# Fitting a minibinder to a LexA domain protein

The starting design is a 92-residue minibinder that lays its strands across the helices and strands of its target, a LexA repressor DNA-binding domain-containing protein from the Terrabacteria group. All structures and effects here are computed, and none is confirmed by experiment.

Target: MDLEQQILKVLRGMSADARPPTFGDLARRFGVTAALVAHSAQRMVEKGVAQPSMVEIQGVQKMHGLLPQPPKPVVPEPSPAVVEN

Starting design: SSKLKLLIMFDEDGKYYEIDLVKEKGVVSVNIVVFIDDKPELLEAAKNVTMQDVYDFIESKGVEKSKVHVAGPGVKGMNIDDALNYFYSQNN

Computed backbone of the complex, before any changes:
Amino acid sequence: MDLEQQILKVLRGMSADARPPTFGDLARRFGVTAALVAHSAQRMVEKGVAQPSMVEIQGVQKMHGLLPQPPKPVVPEPSPAVVEN
Amino acid sequence: SSKLKLLIMFDEDGKYYEIDLVKEKGVVSVNIVVFIDDKPELLEAAKNVTMQDVYDFIESKGVEKSKVHVAGPGVKGMNIDDALNYFYSQNN
């Protein structure tokens, strides 16, 4: 199971109101570096499969973790005969 | 606007840099954040940042290019050189 799927499993197993795990929290859980988690999290957010947990540092917004209970991907509904002209 | 993130990983766990580049109206700005034991600190926020300024920062940390990971729209699988060239070439 790749790291993104492991992270998703954790986030989906958390209460929606739990404190969002930081990259350090996830790194300790999976025995990987926080930098690797941060890289994977950035990709997950870009794909829309996870949502960022933000902190503010001297006026700069920075992603530092991920929100629990990520929304499920919106599955495009194929129109019955429209996909191919 | 164009965006590029560089993550500078060290061999030791618990410290890494994130270099966030944003290009808007032809101007490239940067925020450099270090994470030490899961605590972020802003090291630098600057405008009119050149590609050479980015390389100079990376060199100043003694980091091999292979330890730099890239993230952002359209840069999947690129090394740092290709990602920076792509980012700086974008017309925004």
């Amino acid at each position: 199971m790749d790291l993104e799927q492991q992270i998703l499993k954790v986030l989906r197993g958390m209460s929606a109101d739990a404190r969002p795990p930081t990259f350090g929290d996830l790194a300790r859980r999976f025995g990987v570096t926080a930098a690797l988690v941060a890289h994977s999290a950035q990709r997950m957010v870009e794909k829309g499969v996870a949502q960022p947990s933000m902190v503010e540092i001297q006026g700069v917004q920075k992603m530092h973790g991920l929100l629990p209970q990520p929304p499920k991907p919106v599955v495009p509904e194929p129109s019955p005969a429209v996909v191919e002209n | 606007s164009s965006k590029l993130k560089l993550l500078i990983m060290f061999d030791e766990d618990g410290k890494y840099y994130e270099i966030d580049l944003v290009k808007e109206k032809g101007v490239v700005s940067v925020n450099i954040v270090v994470f030490i034991d899961d605590k972020p600190e802003l090291l630098e926020a600057a405008k009119n940042v050149t590609m050479q300024d980015v390389y100079d920062f990376i060199e100043s940390k003694g980091v091999e290019k292979s330890k730099v990971h890239v993230a952002g729209p359209g840069v999947k699988g690129m090394n740092i050189d290709d990602a920076l060239n792509y980012f700086y070439s974008q017309n925004n």

Binder residues L7, M9, Y16, H69 and A71 cover the target's helical stretch from A34 to Q42. The binder's E18 and D20 form salt bridges with target K62, while its N31, V33, F35, P40 and L42 lie against the target's strands. From a binder loop, D38 hydrogen-bonds to target T22, H64 and the backbone of G24.

Each variant is made from the incumbent, the best design so far. Mutations always belong to the binder, and target residues are marked as such.

## Along the target's strands and beside its helices

Problem: Does E18D+D20N+P40N leave binding unchanged?

Solution: No, predicted binding falls sharply. In the incumbent, both acids pair with target K62, and P40 rests on target I57 and H64. The variant has no reliable placement. Losing a charge or proline's rigidity could matter, but the mutations cannot be judged separately.

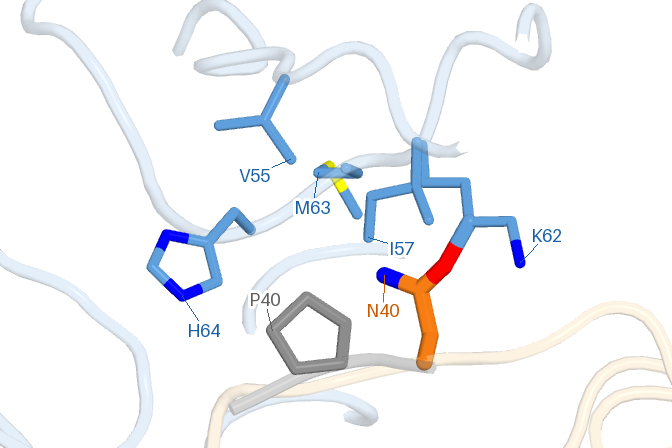
P40N near target I57 and H64, with the old side chain gray, the new one orange and target residues blue. Throughout, dashed lines are the polar contacts of just the one model drawn; the text goes by what most predictions agree on, which may be fewer bonds.

Problem: Does the binder bind better with D38N+E41R+A71E?

Solution: No, it is predicted to be far worse, and its position is uncertain. The hydrogen-bonding D38 loses its charge, peripheral E41 reverses its own, and an acid replaces the small A71 against target Q42.

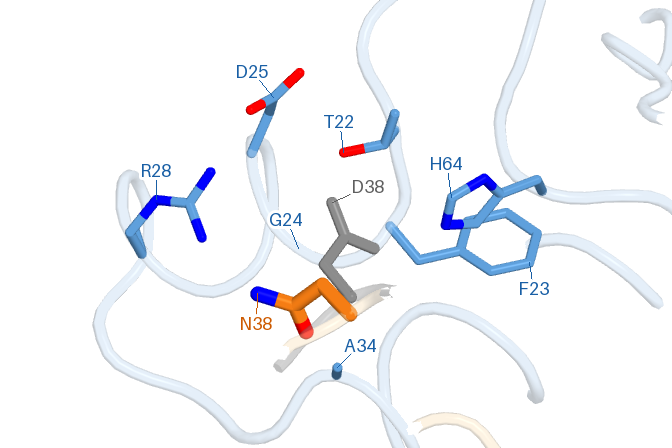
D38N overlaid on the incumbent's pose, near target T22, G24 and H64.

Problem: Consider D13V+N31V. Does it raise, lower or preserve binding?

Solution: It greatly lowers predicted binding. V31 still meets target V60, while V13 loses a glancing touch on target T33. Elsewhere, D38 and P40 lose contacts with target H64, and F35 with target K62. New links from D38 to target R28 and from V70 to target H39 apparently do not compensate.

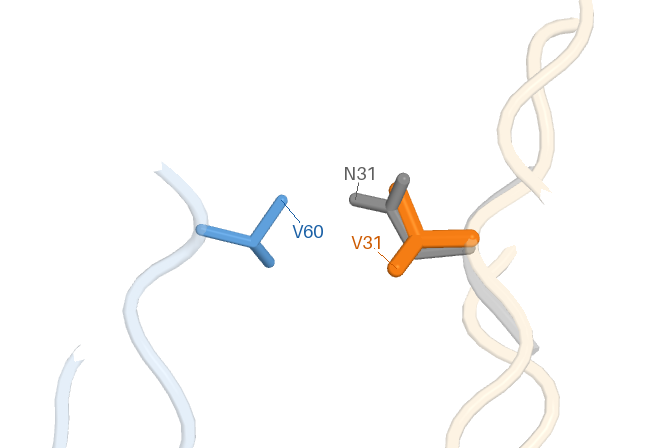
N31V beside target V60.

Problem: If I introduce N31Q+F35E+D38Y, does binding go down?

Solution: Yes, modelled binding drops steeply, leaving no dependable complex. An acid replaces the ring lying on target K62 and H64, a bulky ring replaces D38, and position 31 lengthens beside target V60. Any of these could spoil the fit.

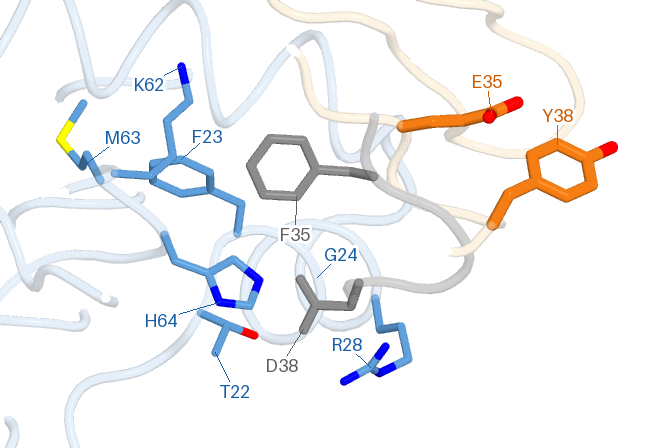
D38Y and F35E overlaid on the incumbent's pose, near target T22, K62 and H64.

Problem: Does D38N+K76Y leave binding unchanged?

Solution: No, predicted binding is much weaker, with no clear docking. Removing K76 from near target R43 should ease repulsion between positive charges, so perhaps neutralizing D38 or adding tyrosine's bulk costs more than that saves.

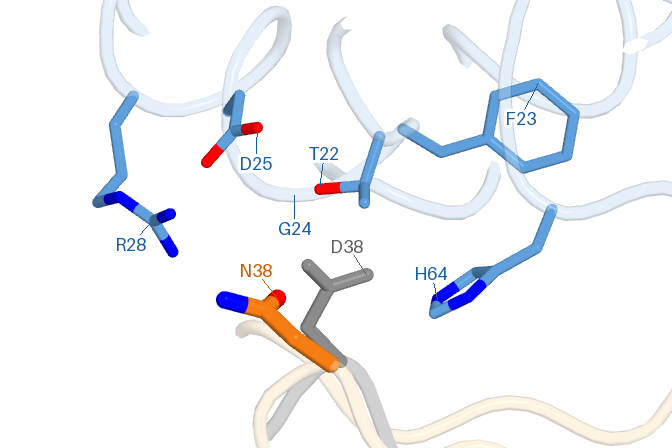
D38N superimposed on the earlier pose, with target T22, D25, R28 and H64.

Problem: Does K5L+N31D improve binding?

Solution: No, the prediction is far worse, and the new contacts are unresolved. K5 touches target Q42 and sits near the like charge of target K62. Leucine removes that repulsion, but D31 brings a charge toward the nonpolar target V60, which may be costly.

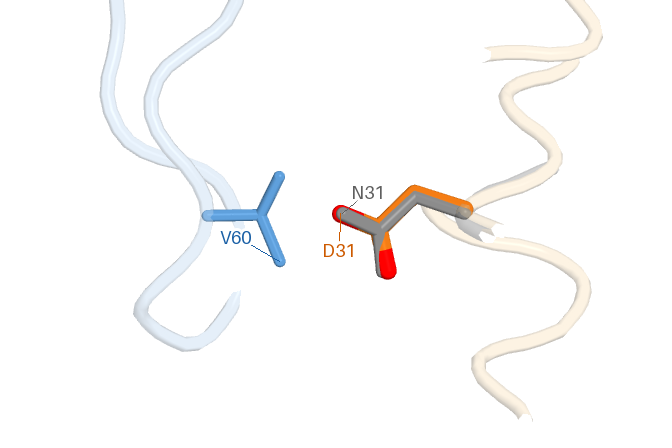
N31D laid onto the incumbent's pose beside target V60.

Problem: Consider K5L+E18K+V33Y. Does binding rise, fall or hold?

Solution: Computed binding falls a long way, and no trustworthy arrangement emerges. All the replaced residues neighbor target K62. Turning its salt-bridge partner E18 into lysine plausibly repels it, and tyrosine may crowd the place where V33 touches it.

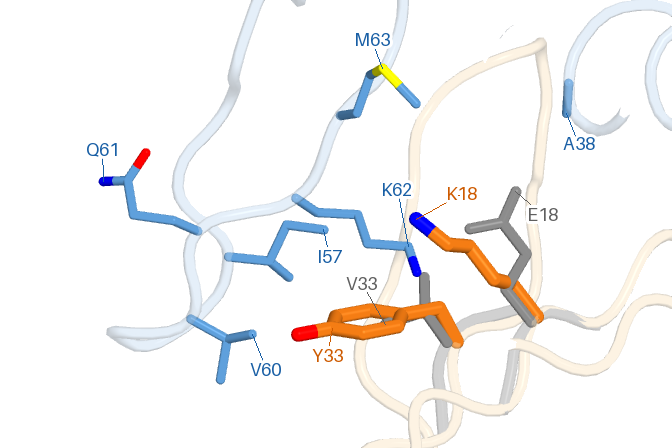
E18K and V33Y overlaid on the earlier pose, around target I57 and K62.

Problem: If I introduce D13V+Y16K+A71F, does binding go down?

Solution: Yes, heavily in the prediction, which cannot place the binder firmly. Y16 covers target A34, A35 and A38, a nonpolar patch that probably suits lysine poorly. A71F also adds bulk at target Q42, while D13 only grazes target T33.

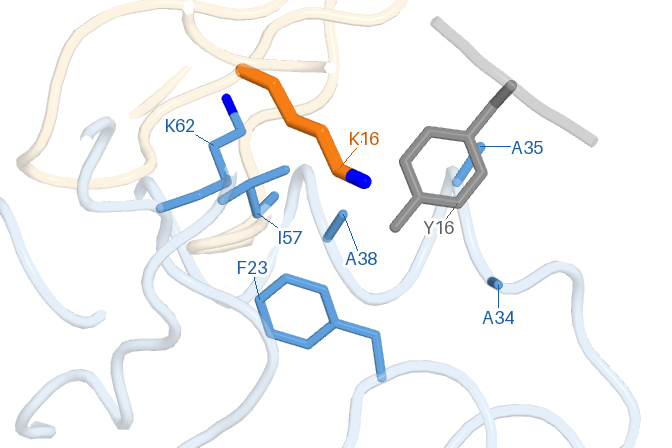
Y16K laid onto the incumbent's pose, facing target F23, A34, A35 and A38.

Problem: Does N31Y+P40Y leave binding unchanged?

Solution: No, expected binding plunges. N31 lies against target V60, and P40 against target I57 and H64. The tyrosines may be too large here, though the variant's geometry is too uncertain to show a clash.

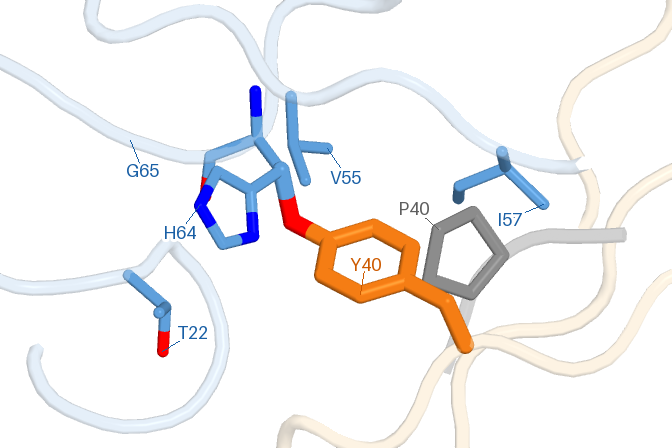
P40Y near target V55, I57 and H64.

## The binder loop beside target T22

Problem: Does the binder bind better with D38H+P73A?

Solution: No, it is modelled as far worse, without a settled orientation. Histidine may be unable to reproduce aspartate's hydrogen bonds to target T22, G24 and H64. P73 has no lasting target contact, but could shape its own loop.

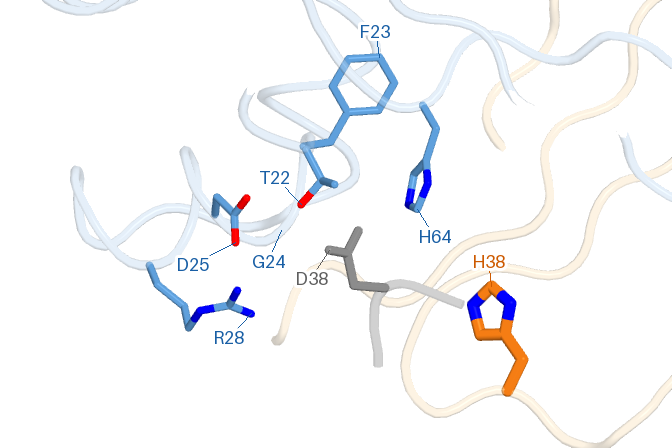
D38H overlaid on the earlier pose, near target T22, G24 and H64.

Problem: Consider D38P+P40V. Does it raise, lower or preserve binding?

Solution: It lowers predicted binding severely, and the interface is undefined. Proline lacks both D38's carboxylate and its backbone NH, so it probably cannot sustain the same hydrogen bonds. P40V also alters the residue resting on target I57 and H64.

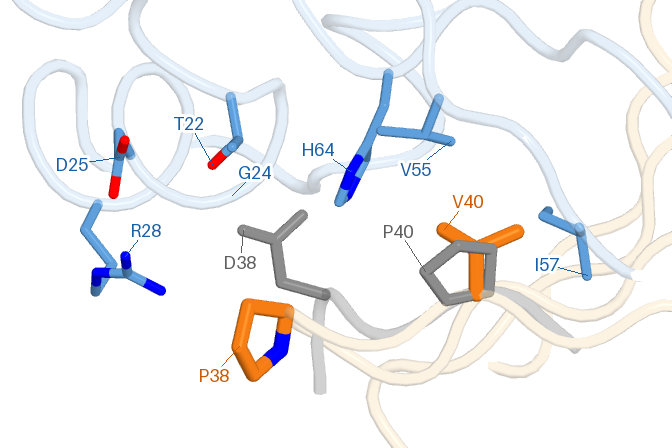
D38P and P40V laid onto the incumbent's pose, with target T22, I57 and H64.

## The target's alanine patch

Problem: If I introduce Y16W+V70Q, does binding go down?

Solution: Yes, computed binding drops greatly, with no credible placement. Tryptophan may be too broad for tyrosine's seat on target A34, A35 and A38. V70 only brushes target H39, but replacing it could disturb the binder's strand.

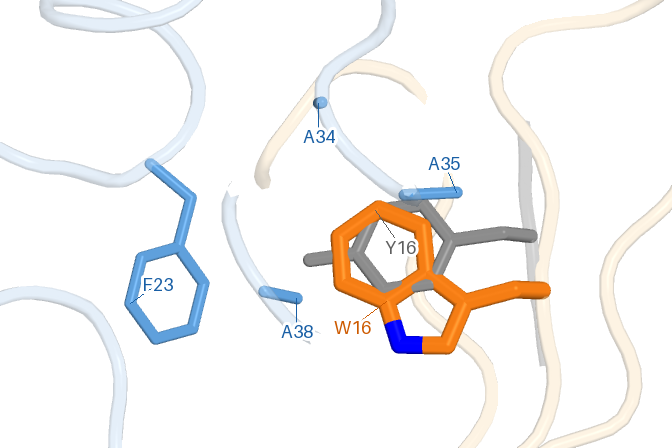
Y16W beside target F23, A34, A35 and A38.

Problem: Does Y16F+L42T leave binding unchanged?

Solution: No, predicted binding is far weaker and the docking ambiguous. The ring over the alanine patch loses only its hydroxyl, while a shorter, polar residue replaces the leucine on target Q58 and V60. Either loss could be responsible.

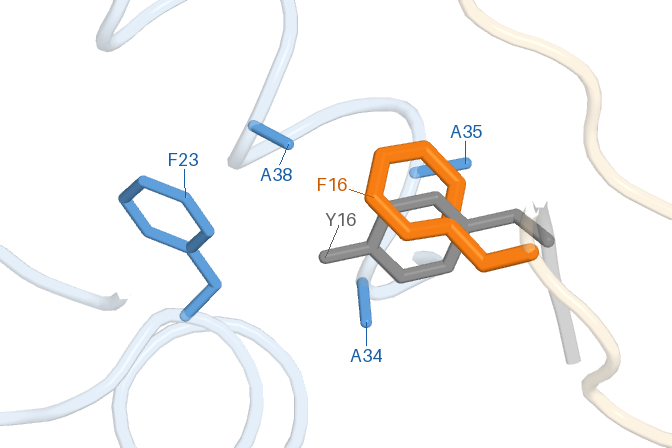
Y16F overlaid on the earlier pose, facing target F23, A34, A35 and A38.

## Around target V60 and K62

Problem: Does the binder bind better with E18D+A45I?

Solution: Yes, it is predicted to bind far better, and this becomes the incumbent. I45 reaches target V60, whereas alanine had no consistent contact. D18 keeps the salt bridge to target K62 and adds a backbone hydrogen bond to it.

Nearby, N31 gains a hydrogen bond to target K62, F35 meets target V55, and D38 settles against target T22, although P40 leaves target H64. Added nonpolar cover and a closer fit around the lysine are both plausible causes, since neither mutation is tested alone.

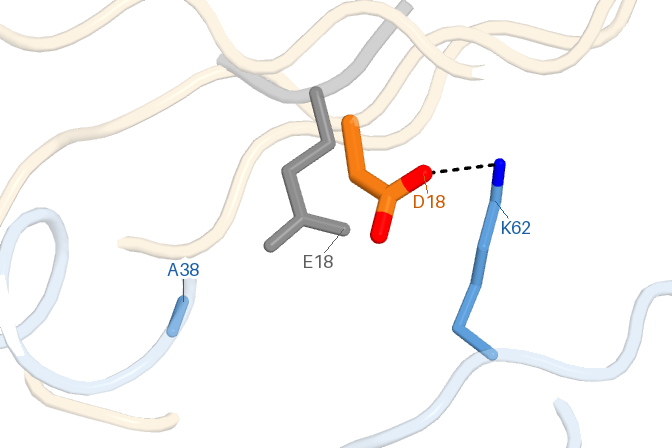
E18D with target A38 and K62.

Problem: Consider N31T+K67D. Does binding rise, fall or hold?

Solution: Predicted binding falls. T31 still touches target V60, but a backbone hydrogen bond to target K62 replaces asparagine's side-chain bond, perhaps a poorer exchange. Position 67 makes no steady contact in either form.

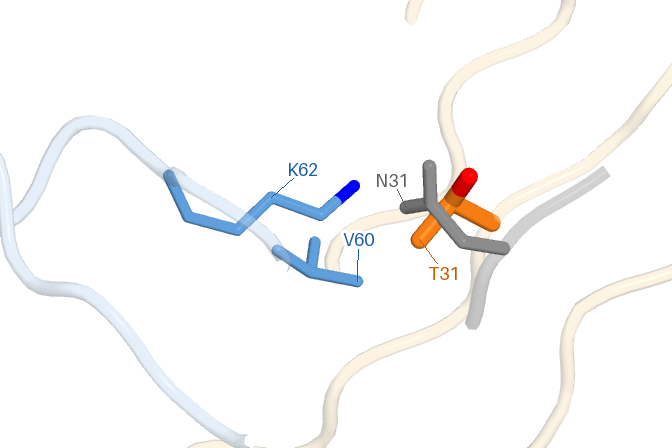
N31T beside target V60 and K62.

## Across the binder's sheet and its edges

Problem: If I introduce L7K+A71S, does binding go down?

Solution: Yes, modelled binding drops sharply, and the binder finds no definite position. L7 lies on target A38 and H39, and A71 on target Q42. Making both more polar probably raises the cost of excluding water from this face.

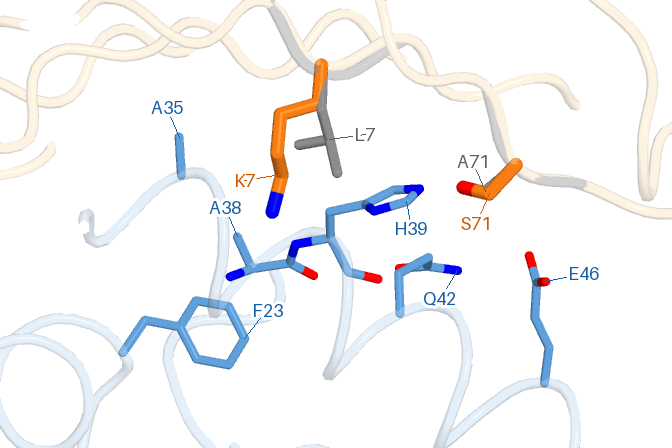
L7K and A71S overlaid on the incumbent's pose, near target A38, H39 and Q42.

Problem: Does G14Y+L42A leave binding unchanged?

Solution: No, expected binding is much lower, with no reliable complex to inspect. Alanine likely falls short of target Q58 and V60, which L42 reaches. G14 has no regular target partner, though its loop may need glycine's flexibility.

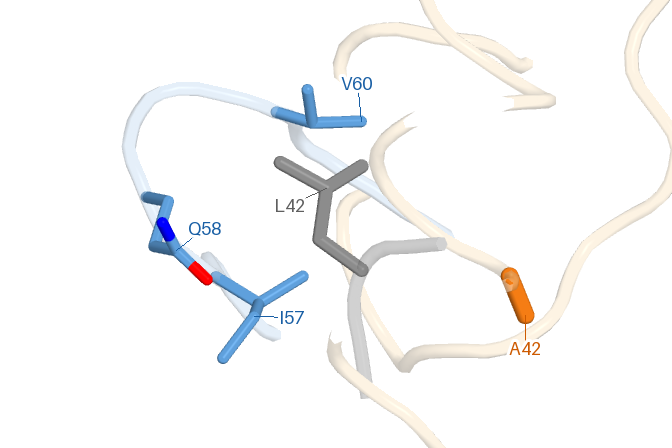
L42A laid onto the earlier pose, near target I57, Q58 and V60.

Problem: Does K5P+I80V+Y88F improve binding?

Solution: Yes, predicted binding is far better, making this the incumbent. P5 gives up lysine's contact with target Q42 and removes a positive charge near target K62. L7 shifts from target H39 to Q42, and M9 gains target A38 and H39. D18's backbone bond and F35's contact with target K62 both disappear.

Charge relief and repacking may help, but K5L also removed the charge, in combinations that fared badly. Positions 80 and 88 sit in a binder helix without stable target contacts before or after, so contacts cannot explain any share they have.

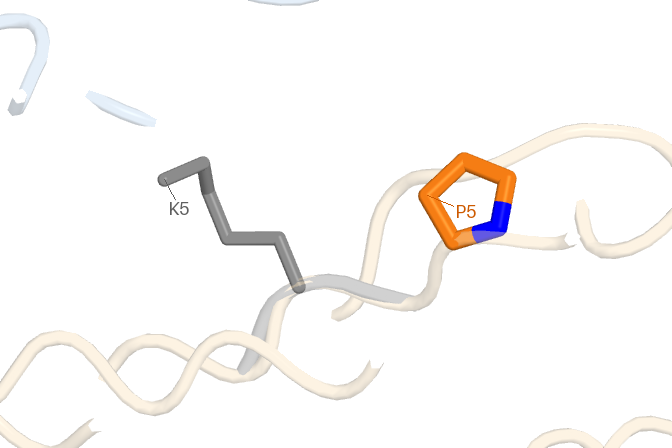
K5P with the old binder laid onto the new pose and no target residue close enough to draw.

Problem: Consider Y16I+F35Q+D38T. Does it raise, lower or preserve binding?

Solution: It lowers computed binding greatly and leaves the placement in doubt. In the incumbent, Y16 covers target F23 and the alanine patch, F35 lies on target V55 and H64, and D38 bonds to target T22 and pairs with target R28. Removing both rings and the charge probably weakens several areas at once.

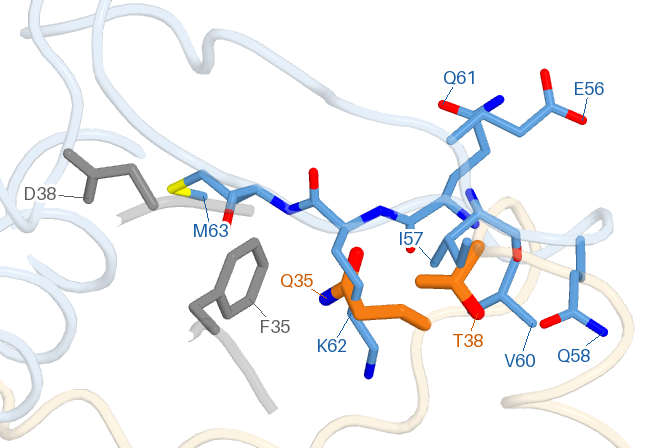
D38T and F35Q overlaid on the incumbent's pose, with target I57, V60 and K62.

## What this target wants from a binder

The best design overall carries K5P+E18D+A45I+I80V+Y88F. It is predicted to bind far better than the start, with a confidently modelled interface.

Final design: SSKLPLLIMFDEDGKYYDIDLVKEKGVVSVNIVVFIDDKPELLEIAKNVTMQDVYDFIESKGVEKSKVHVAGPGVKGMNVDDALNYFFSQNN

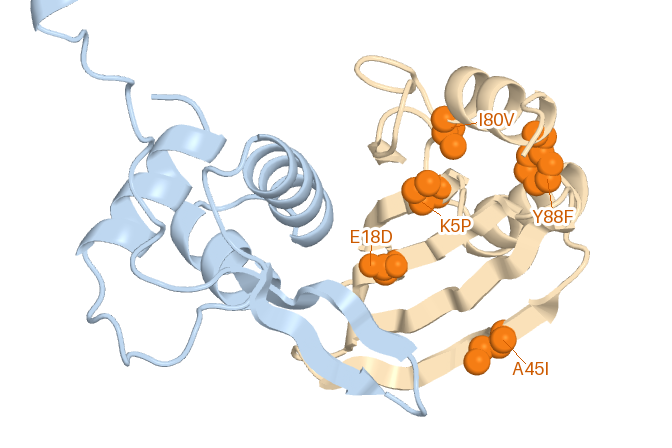
The final complex, with the target pale blue, the binder pale orange and side chains that differ from the start as orange spheres.

On the target's helical face, the predictions favor mostly nonpolar cover: binder L7 and a small A71 at target Q42, M9 across target A35, A38 and H39, and Y16 over target F23 and the alanines. Binder H69 extends that cover, and D11 hydrogen-bonds to the backbone of target A34 and A35.

On the target's strands, they favor hydrophobic side chains of fitting size. Binder V33, F35 and P40 share the surface around target V55 and I57, while L42 and I45 reach target V60.

The favored polar contacts are specific. Target K62 takes the acids D18 and D20 and a hydrogen bond from N31, with proline replacing the nearby lysine at binder position 5. Binder D38 links target T22, R28 and H64, and every variant replacing it fares far worse.

The predictions disfavor combinations that strip acids from around target K62, put charges on the nonpolar patches, shorten L42, or replace Y16, N31, D38 or P40. Because every variant combines mutations, these preferences remain inferences: E18D appears in both a large predicted loss and a large predicted gain.